The target is the sulfate transporter/antisigma-factor antagonist STAS from Bacillota.

Target sequence: MLNIKTERQKGKISFSLSGQFDMGTADILEDAVENEDLTGVQSIAFVLSKLEFIDSTGIGELIKYYRKFAGQGITMELINENPEIEEVLELIGVREIMAEN

Starting minibinder: SDAKVEAIKEKAKEKMLEEKILNMKVRKNGADDKEVKKKLIELMKEFLDLFHIVLSEEERKEVLKEIKEGYDEFVAEAKKAVEEANQ

Backbone model:
């Protein structure tokens, strides 16, 4: 199960993910993002600190959104305090990909 | 789409299945096995290269849709493979 808590501030949207972010639940994030009007949004954060699990499909979704939002001039952040998730992000090279320009 | 693209989509689905199998083995055994974890990271990198560098966005959507539509069967296949490997 993937649960998403969406919070909006002026110019910013935050998606907090909890549970399982994988090939069976990737569409739940897609739906949550599509439900938001991005007009006037300058930054989007994905908060991963409460994730219990992520697979390559979930990671691919994050990379997809990074590239999509960059093309729209929207800054994307990955906020994470879970060391097990962070290790996967580092080993795959997600942080390196998102630091590119 | 041509026969080369379909072969790449099938390879991507095979890697998704293999990844599911490895994750189930990790969960079932409760082991932080260094060798299994290393194999899992390598597989994830190979999938991401294939899926996001080689396939187009539309082709990726088609693969994900196929997996989602047959997800119960996909999970059952992975579960069966895990059981057979533990013989």
């Amino acid at each position: 199960m993937l649960n998403i808590k969406t919070e909006r501030q002026k110019g910013k949207i935050s998606f907090s993910l909890s549970g399982q972010f994988d090939m069976g639940t990737a569409d739940i994030l897609e739906d949550a993002v599509e439900n938001e009007d991005l007009t006037g949004v300058q930054s989007i954060a994905f908060v991963l600190s409460k994730l219990e699990f992520i697979d390559s499909t979930g990671i691919g979704e994050l990379i997809k959104y990074y590239r999509k939002f960059a093309g729209q001039g929207i800054t994307m952040e990955l906020i994470n305090e879970n060391p097990e998730i962070e290790e996967v992000l580092e080993l795959i090279g997600v942080r390196e990909i998102m630091a590119e320009n | 789409s041509d026969a080369k693209v379909e072969a790449i989509k099938e390879k991507a689905k095979e890697k998704m299945l293999e990844e599911k199998i490895l994750n189930m083995k990790v969960r079932k055994n409760g082991a932080d096995d260094k060798e299994v974890k290393k194999k899992l990271i390598e597989l994830m990198k190979e999938f991401l290269d294939l899926f996001h560098i080689v396939l187009s966005e539309e082709e990726r959507k088609e693969v994900l849709k196929e997996i989602k539509e047959g997800y119960d069967e996909f999970v059952a296949e992975a579960k069966k493979a895990v059981e057979e490997a533990n013989q």

All structures and outcomes here are computed rather than measured, and real binding may differ.

Problem: True or false: Met16→Glu would boost the binder's predicted affinity.

Solution: False; predicted affinity falls sharply, and the starting design remains the reference, the best design so far. Met16, in the binder's first helix, rests against target Met23. With glutamate, no reliable bound arrangement emerges, probably because a charged group is a poor partner for that oily side chain.

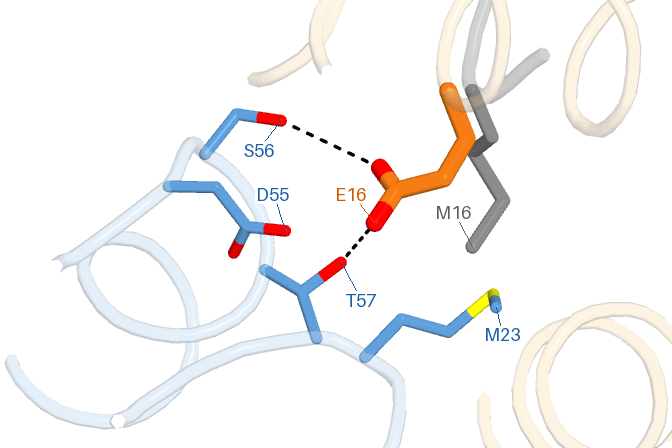
Met16→Glu near target Met23 and Asp55, with the old side chain gray, the new one orange and target residues blue. The close-ups each come from a single predicted structure, whose polar contacts are dashed; the text counts only contacts that most of the models share.

Problem: Does Ile41→Val strengthen predicted binding?

Solution: No, modelled binding gets weaker. Ile41, in the binder's second helix, lies against target Leu91 and Ile92. Valine is one carbon smaller and reaches only Leu91. Binder Ile67 picks up target Met23, but this apparently does not make up for the thinner hydrophobic cover.

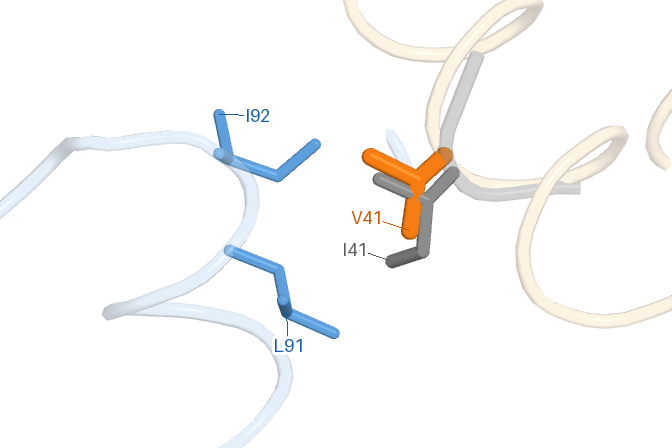
Ile41→Val beside target Leu91 and Ile92.

Problem: His52→Asp: good idea or bad idea for binding?

Solution: Neither, really. Predicted binding holds steady, and the reference is unchanged. His52, in the second helix, sits against target Gly60. Aspartate gives up that contact and forms a salt bridge with target Arg67. The two interactions may be of similar worth, since pairing charges also costs them favorable contact with water.

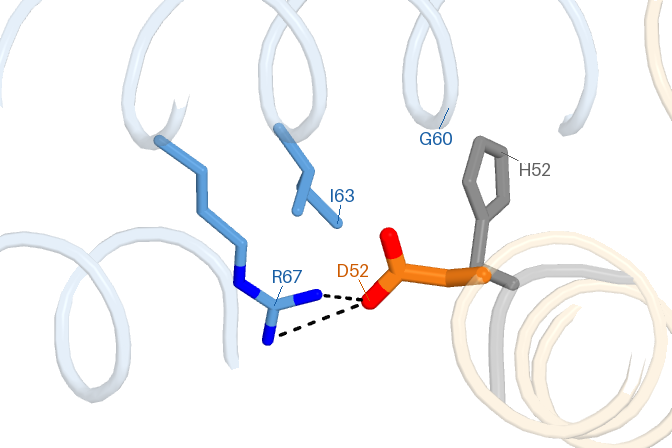
His52→Asp with target Gly60, Ile63 and Arg67.

Problem: Is this binder improved by Leu64→Ile?

Solution: It appears not; predicted binding worsens. Leu64, in the third helix, only grazes target Thr57 and Glu61, and isoleucine grazes just Thr57. Binder Ile67 gains target Met23, while binder Tyr71 loses target Gly24. Isoleucine branches closer to the backbone, which may disturb how this helix sits.

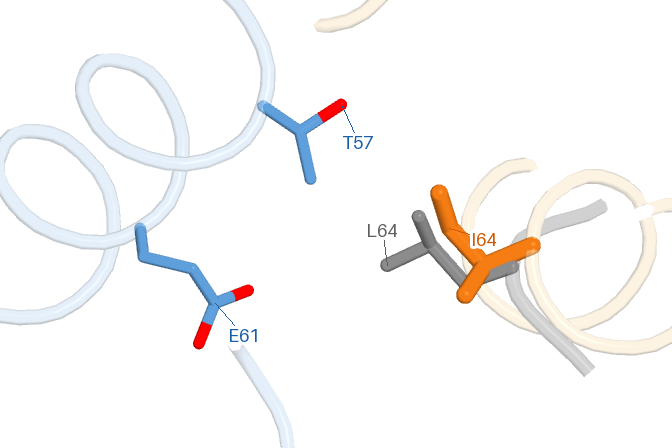
Leu64→Ile near target Thr57 and Glu61.

Problem: True or false: Tyr71→Trp would raise predicted affinity.

Solution: False; predicted affinity drops steeply. Tyr71, in the third helix, covers target Gly24, and tryptophan touches both Gly24 and Met23. The added contact does not explain the loss, though the double ring may be too bulky to settle against this loop.

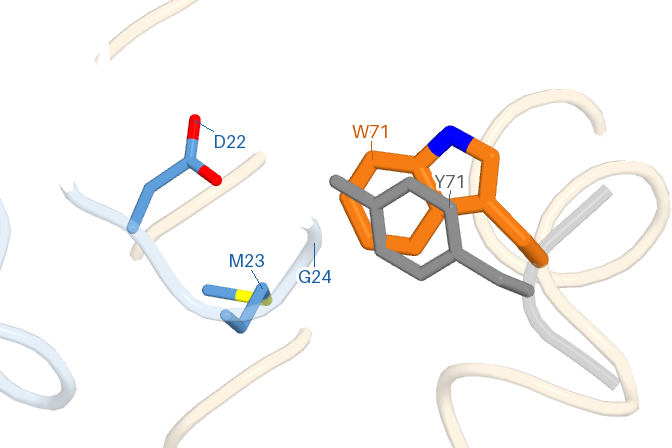
Tyr71→Trp beside target Asp22, Met23 and Gly24.

Problem: Does Phe47→Leu strengthen modelled binding?

Solution: Yes, modelled binding strengthens, and this variant becomes the reference. Both side chains meet target Ser56 from the second helix. Around them, binder Glu19 gains contact with target Asp55, and binder Ile67 takes over from Phe74 against target Met23. Leucine stays hydrophobic in less space, which may let the neighboring helices fit the target better.

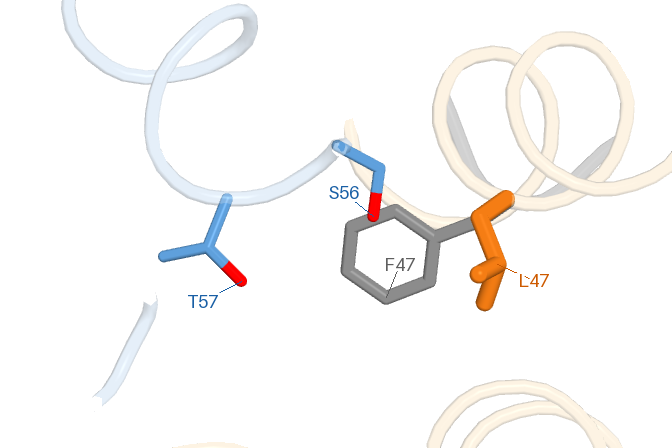
Phe47→Leu near target Ser56 and Thr57.

Problem: His52→Val: good idea or bad idea?

Solution: Neither; predicted affinity stays level, so histidine stays. Contact shifts from target Gly60 to Ile63, a natural partner for valine, and a backbone hydrogen bond forms with target Arg67. Elsewhere, binder Arg60 pairs with target Glu61 but approaches the like charge of target Lys64, and binder Tyr71 loses target Gly24. Gains and losses seem to cancel.

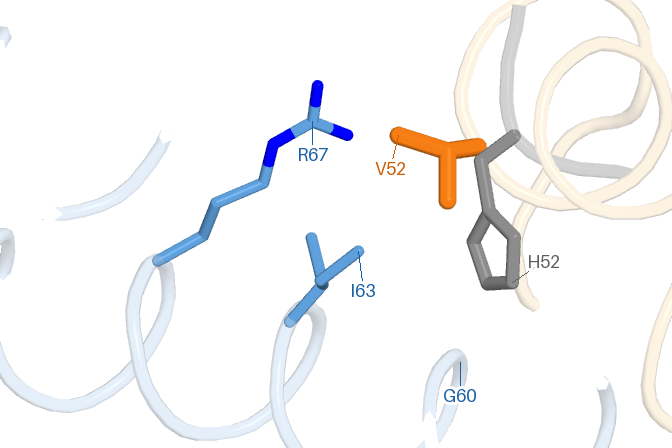
His52→Val with target Gly60, Ile63 and Arg67.

Problem: Is the binder improved by Ile41→Glu?

Solution: It appears not; computed binding weakens. In the current reference, Ile41 touches target Val88, Leu91 and Ile92. Glutamate keeps only Leu91 and brings a charge to a nonpolar patch. That mismatch probably outweighs gains elsewhere, including a salt bridge from binder Arg60 to target Glu61.

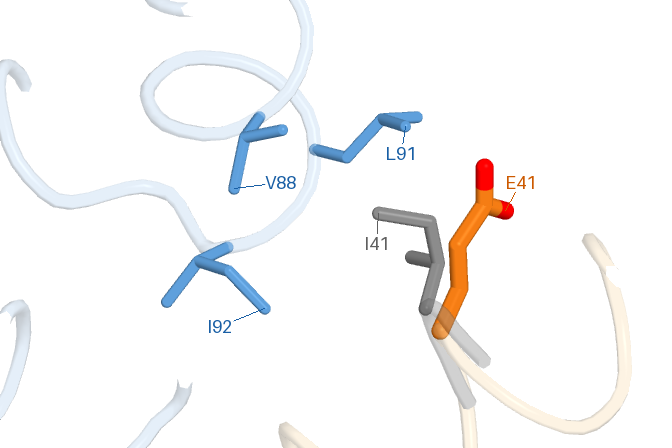
Ile41→Glu beside target Val88, Leu91 and Ile92.

Problem: True or false: Leu48→Gln would boost predicted affinity.

Solution: False; predicted affinity barely moves, and leucine is kept. Leu48, in the second helix, nestles against target Ser56 and Ile59. Glutamine touches target Ile59 and Ile63 and hydrogen bonds to the backbone of Ser56 and Gly60, which plausibly pays for burying its amide. Binder His52 gains contacts too, but binder Met16 slips off target Met23.

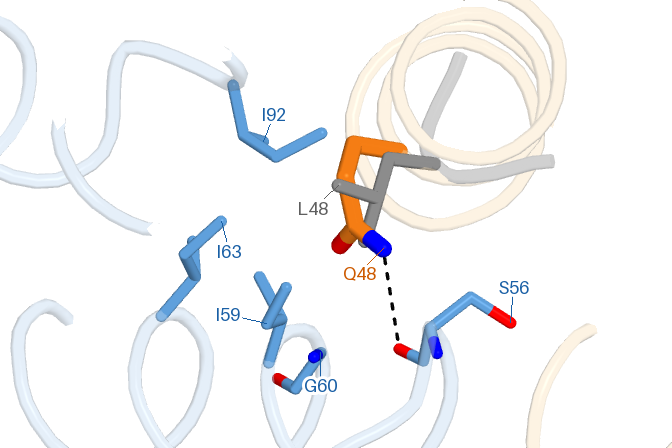
Leu48→Gln among target Ser56, Ile59, Gly60 and Ile63.

Problem: Does Ile67→Tyr strengthen predicted binding?

Solution: No, predicted binding gets weaker. Binder Ile67, in the third helix, leans on target Met23, and tyrosine does the same. The contacts leave the decline unexplained, although a large ring may fit less comfortably than a compact aliphatic side chain.

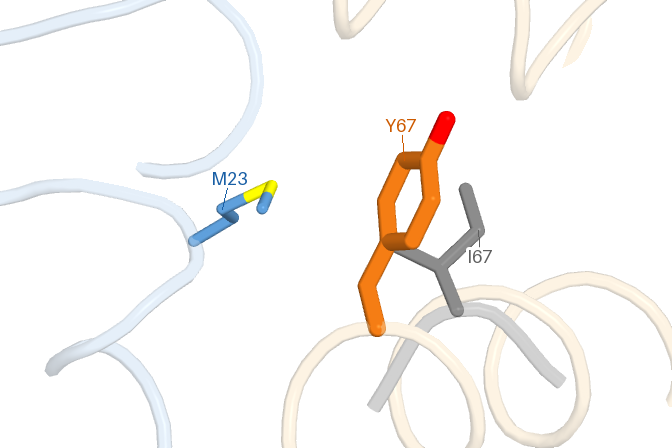
Ile67→Tyr beside target Met23.

Problem: Leu47→Ser: good idea or bad idea for binding?

Solution: Bad idea; modelled binding drops. Leucine sits against target Ser56, which the small serine hardly reaches. Binder Arg27 loses its hydrogen bond to target Gln20, and the third helix reshuffles its contacts. Since leucine also beats phenylalanine, this position seems to need moderate hydrophobic bulk.

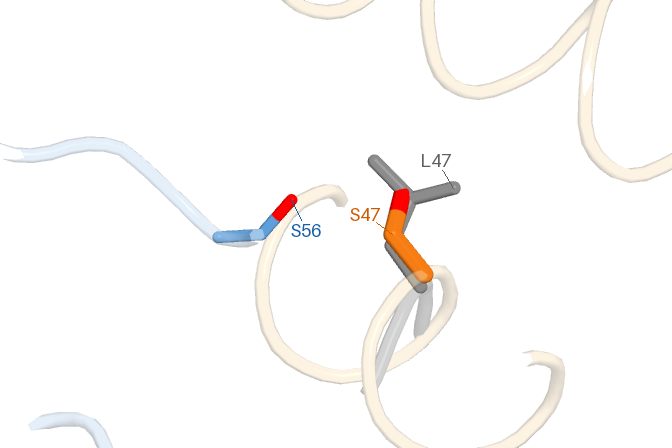
Leu47→Ser near target Ser56.

Problem: Is this binder improved by Tyr71→His?

Solution: It appears not; predicted binding is about the same, and tyrosine stays. Tyr71 now covers target Met23 and Gly24, whereas histidine merely brushes Met23. Taken with the tryptophan variant, this suggests that excess bulk here costs more than lost contact.

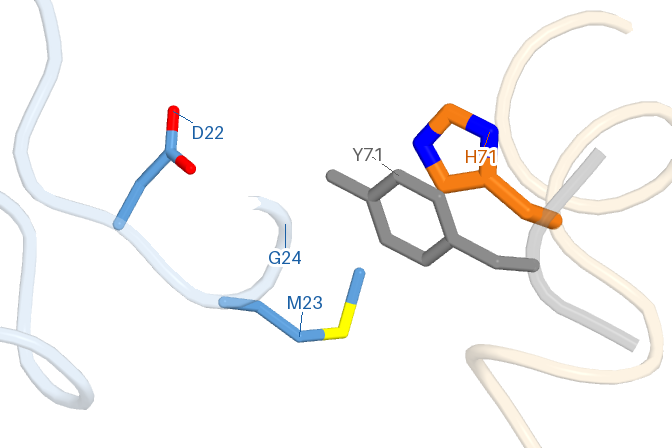
Tyr71→His beside target Asp22, Met23 and Gly24.

Problem: True or false: Leu48→Trp would increase predicted affinity.

Solution: False; predicted affinity falls a long way. Tryptophan leaves leucine's partners, target Ser56 and Ile59, for target Ile63 and Ile97. Along the same helix, binder Ile41 loses target Ile92 and binder Met44 loses target Ser56. The big ring probably pushes the helix out of its seat.

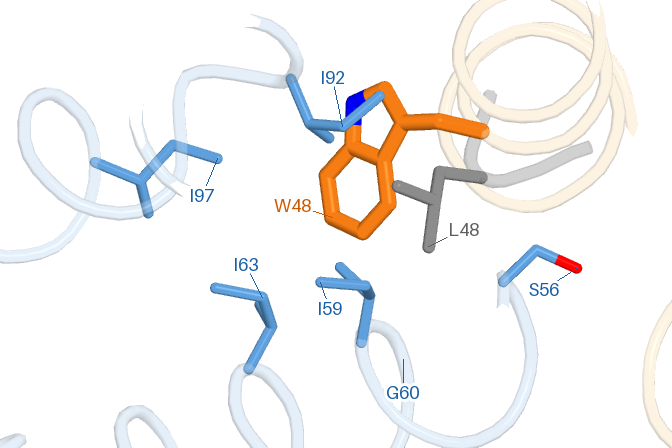
Leu48→Trp among target Ser56, Ile59, Ile63 and Ile97.

Problem: Does Arg60→Leu strengthen computed binding?

Solution: Yes, computed binding strengthens, and this variant is the new reference. Neither side chain at this third-helix position holds a steady contact with the target, so the effect looks indirect. Binder Phe51 gains target Ser56, and binder His52 adds target Ile63 and a hydrogen bond to the backbone of target Gly60. Meanwhile, binder Leu48 loses target Ser56 and binder Ile67 loses target Met23. Removing a positive charge near target Lys64 may help, but that is an inference.

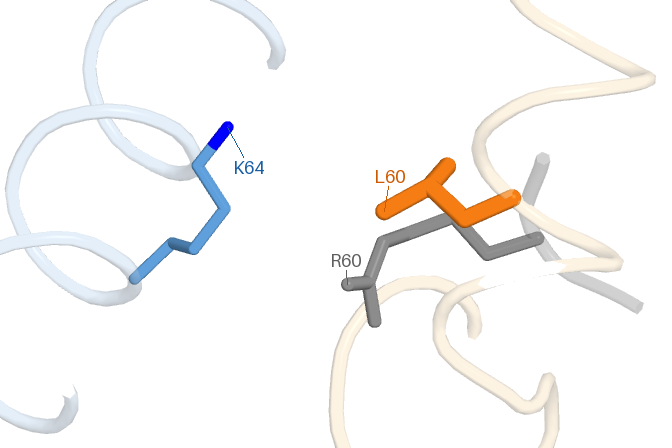
Arg60→Leu near target Lys64.

Problem: Met16→Lys: good idea or bad idea?

Solution: Bad idea; predicted binding drops sharply. Lysine is long and flexible like methionine, yet with it in place of the contact to target Met23, the model finds no dependable way to dock the binder. Both charges now fare badly here, which points to a need for nonpolar character.

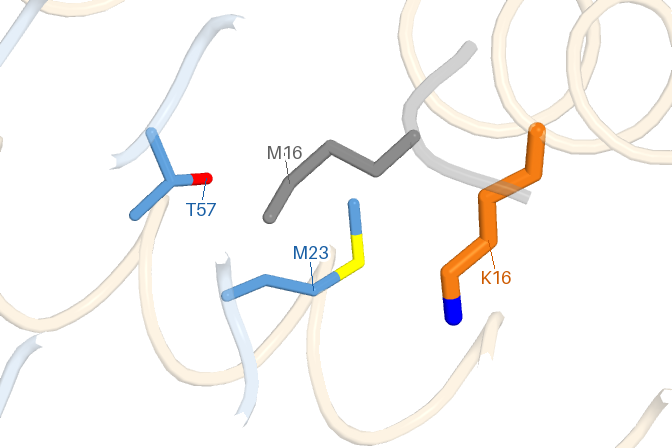
Met16→Lys near target Met23 and Thr57, with the variant laid onto the earlier design's pose.

Problem: Is the current reference improved by His52→Val?

Solution: It appears not; predicted binding again holds steady, and histidine remains. Valine gives up the contact and hydrogen bond with target Gly60, keeps target Ile63, and makes a backbone hydrogen bond to target Arg67. Binder Leu48 regains target Ser56 and binder Phe51 reaches target Thr57, perhaps evening the trade.

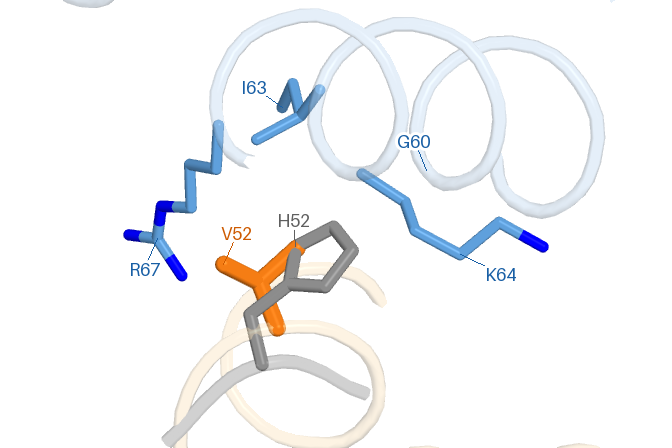
His52→Val with target Gly60, Ile63, Lys64 and Arg67.

Problem: True or false: Ile41→Leu would boost predicted affinity.

Solution: False; predicted affinity goes down. Leucine touches the same target Leu91 and Ile92, while binder Leu64 replaces Phe74 against target Met23. These contacts give no clear cause. With valine and glutamate also falling short, isoleucine's particular size and branching seem to suit the patch.

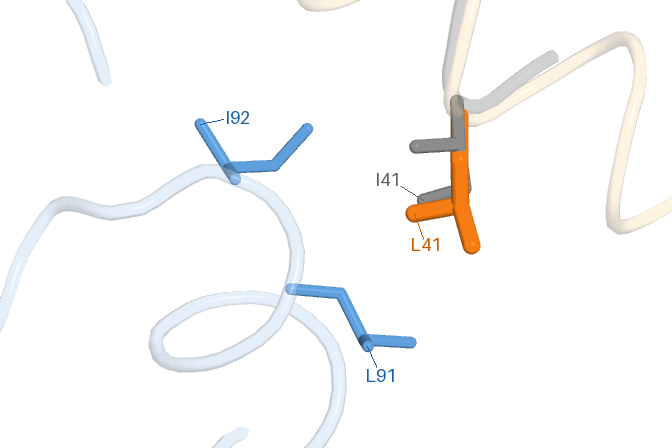
Ile41→Leu beside target Leu91 and Ile92.

Problem: Does Leu48→Glu strengthen modelled binding?

Solution: No, modelled binding gets much weaker. Leucine rests on target Ile59, whereas the glutamate variant has no trustworthy placement on the target. The similarly shaped glutamine is tolerated, so charge is the likely culprit. A carboxylate is costly to bury and cannot donate hydrogen bonds to backbone carbonyls as an amide can.

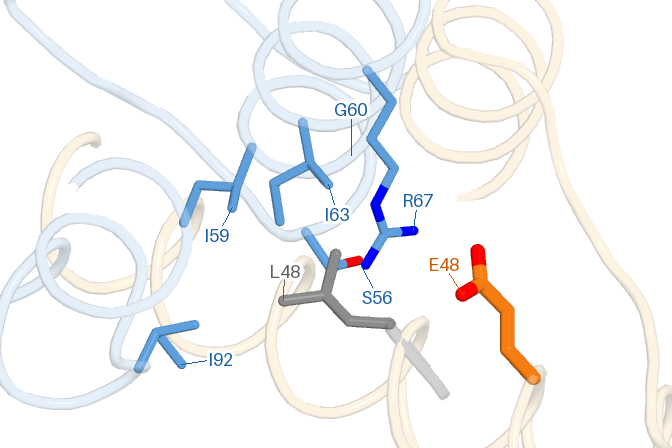
Leu48→Glu near target Ser56, Ile59, Gly60 and Ile63, with the variant laid onto the earlier design's pose.

Problem: Leu64→His: good idea or bad idea for binding?

Solution: Neither, really. Predicted binding stays level, and the reference stands. Binder Leu64 only skims target Thr57, while histidine reaches target Met23. Binder Lys68 also gains Met23 as binder Phe74 loses it, so contact seems to be redistributed with little net benefit.

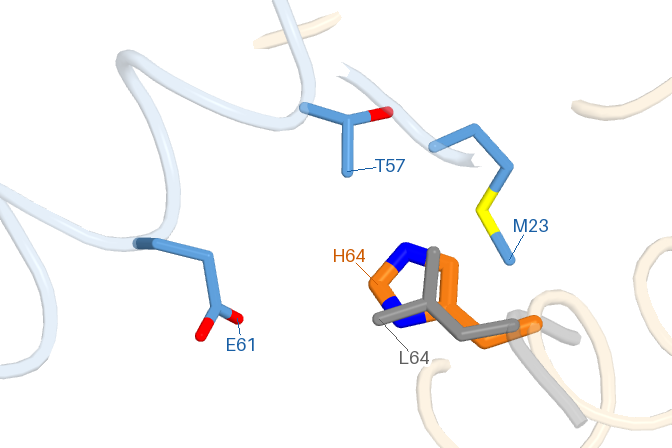
Leu64→His near target Met23, Thr57 and Glu61.

The best design overall carries Phe47→Leu/Arg60→Leu. It is predicted to bind better than the starting design, with a confidently modelled interface.

Final sequence: SDAKVEAIKEKAKEKMLEEKILNMKVRKNGADDKEVKKKLIELMKELLDLFHIVLSEEELKEVLKEIKEGYDEFVAEAKKAVEEANQ

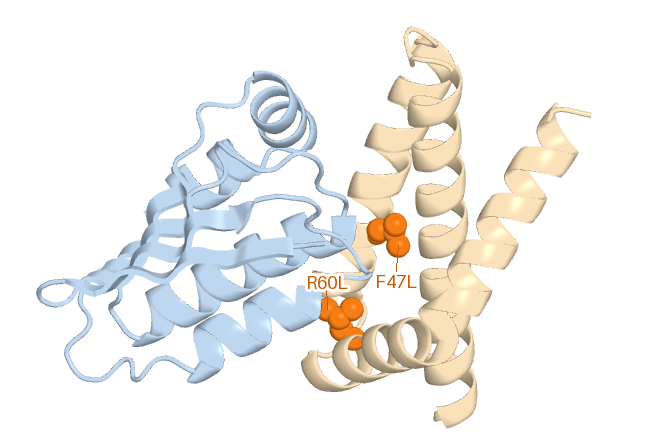
The whole final complex, with the target pale blue, the binder pale orange and side chains that differ from the start as orange spheres.

The predictions favor well-fitted hydrophobic side chains on three parts of this target. Target Met23 wants a nonpolar partner such as binder Met16, with Tyr71 and Phe74 alongside. Target Leu91 and Ile92 are best covered by isoleucine at binder position 41, supported by Met44 and Lys45. Target Ser56 and Ile59 suit medium-sized side chains: leucine at binder position 47, and leucine or a hydrogen-bonding glutamine at 48.

Polar contacts surround these patches in the final model. Binder Glu19 hydrogen bonds to target Ser56, binder Arg27 to target Gln20, and binder Lys68 forms a salt bridge with target Asp27, though no variant tests these positions. Binder position 52 accepts histidine, aspartate or valine, and position 60 does better with leucine than arginine despite lacking steady target contact.

Above all, the predictions argue against charges at binder positions 16 and 48 and tryptophan at 48 or 71. They also disfavor valine, leucine or glutamate at 41, serine at 47, isoleucine at 64 and tyrosine at 67.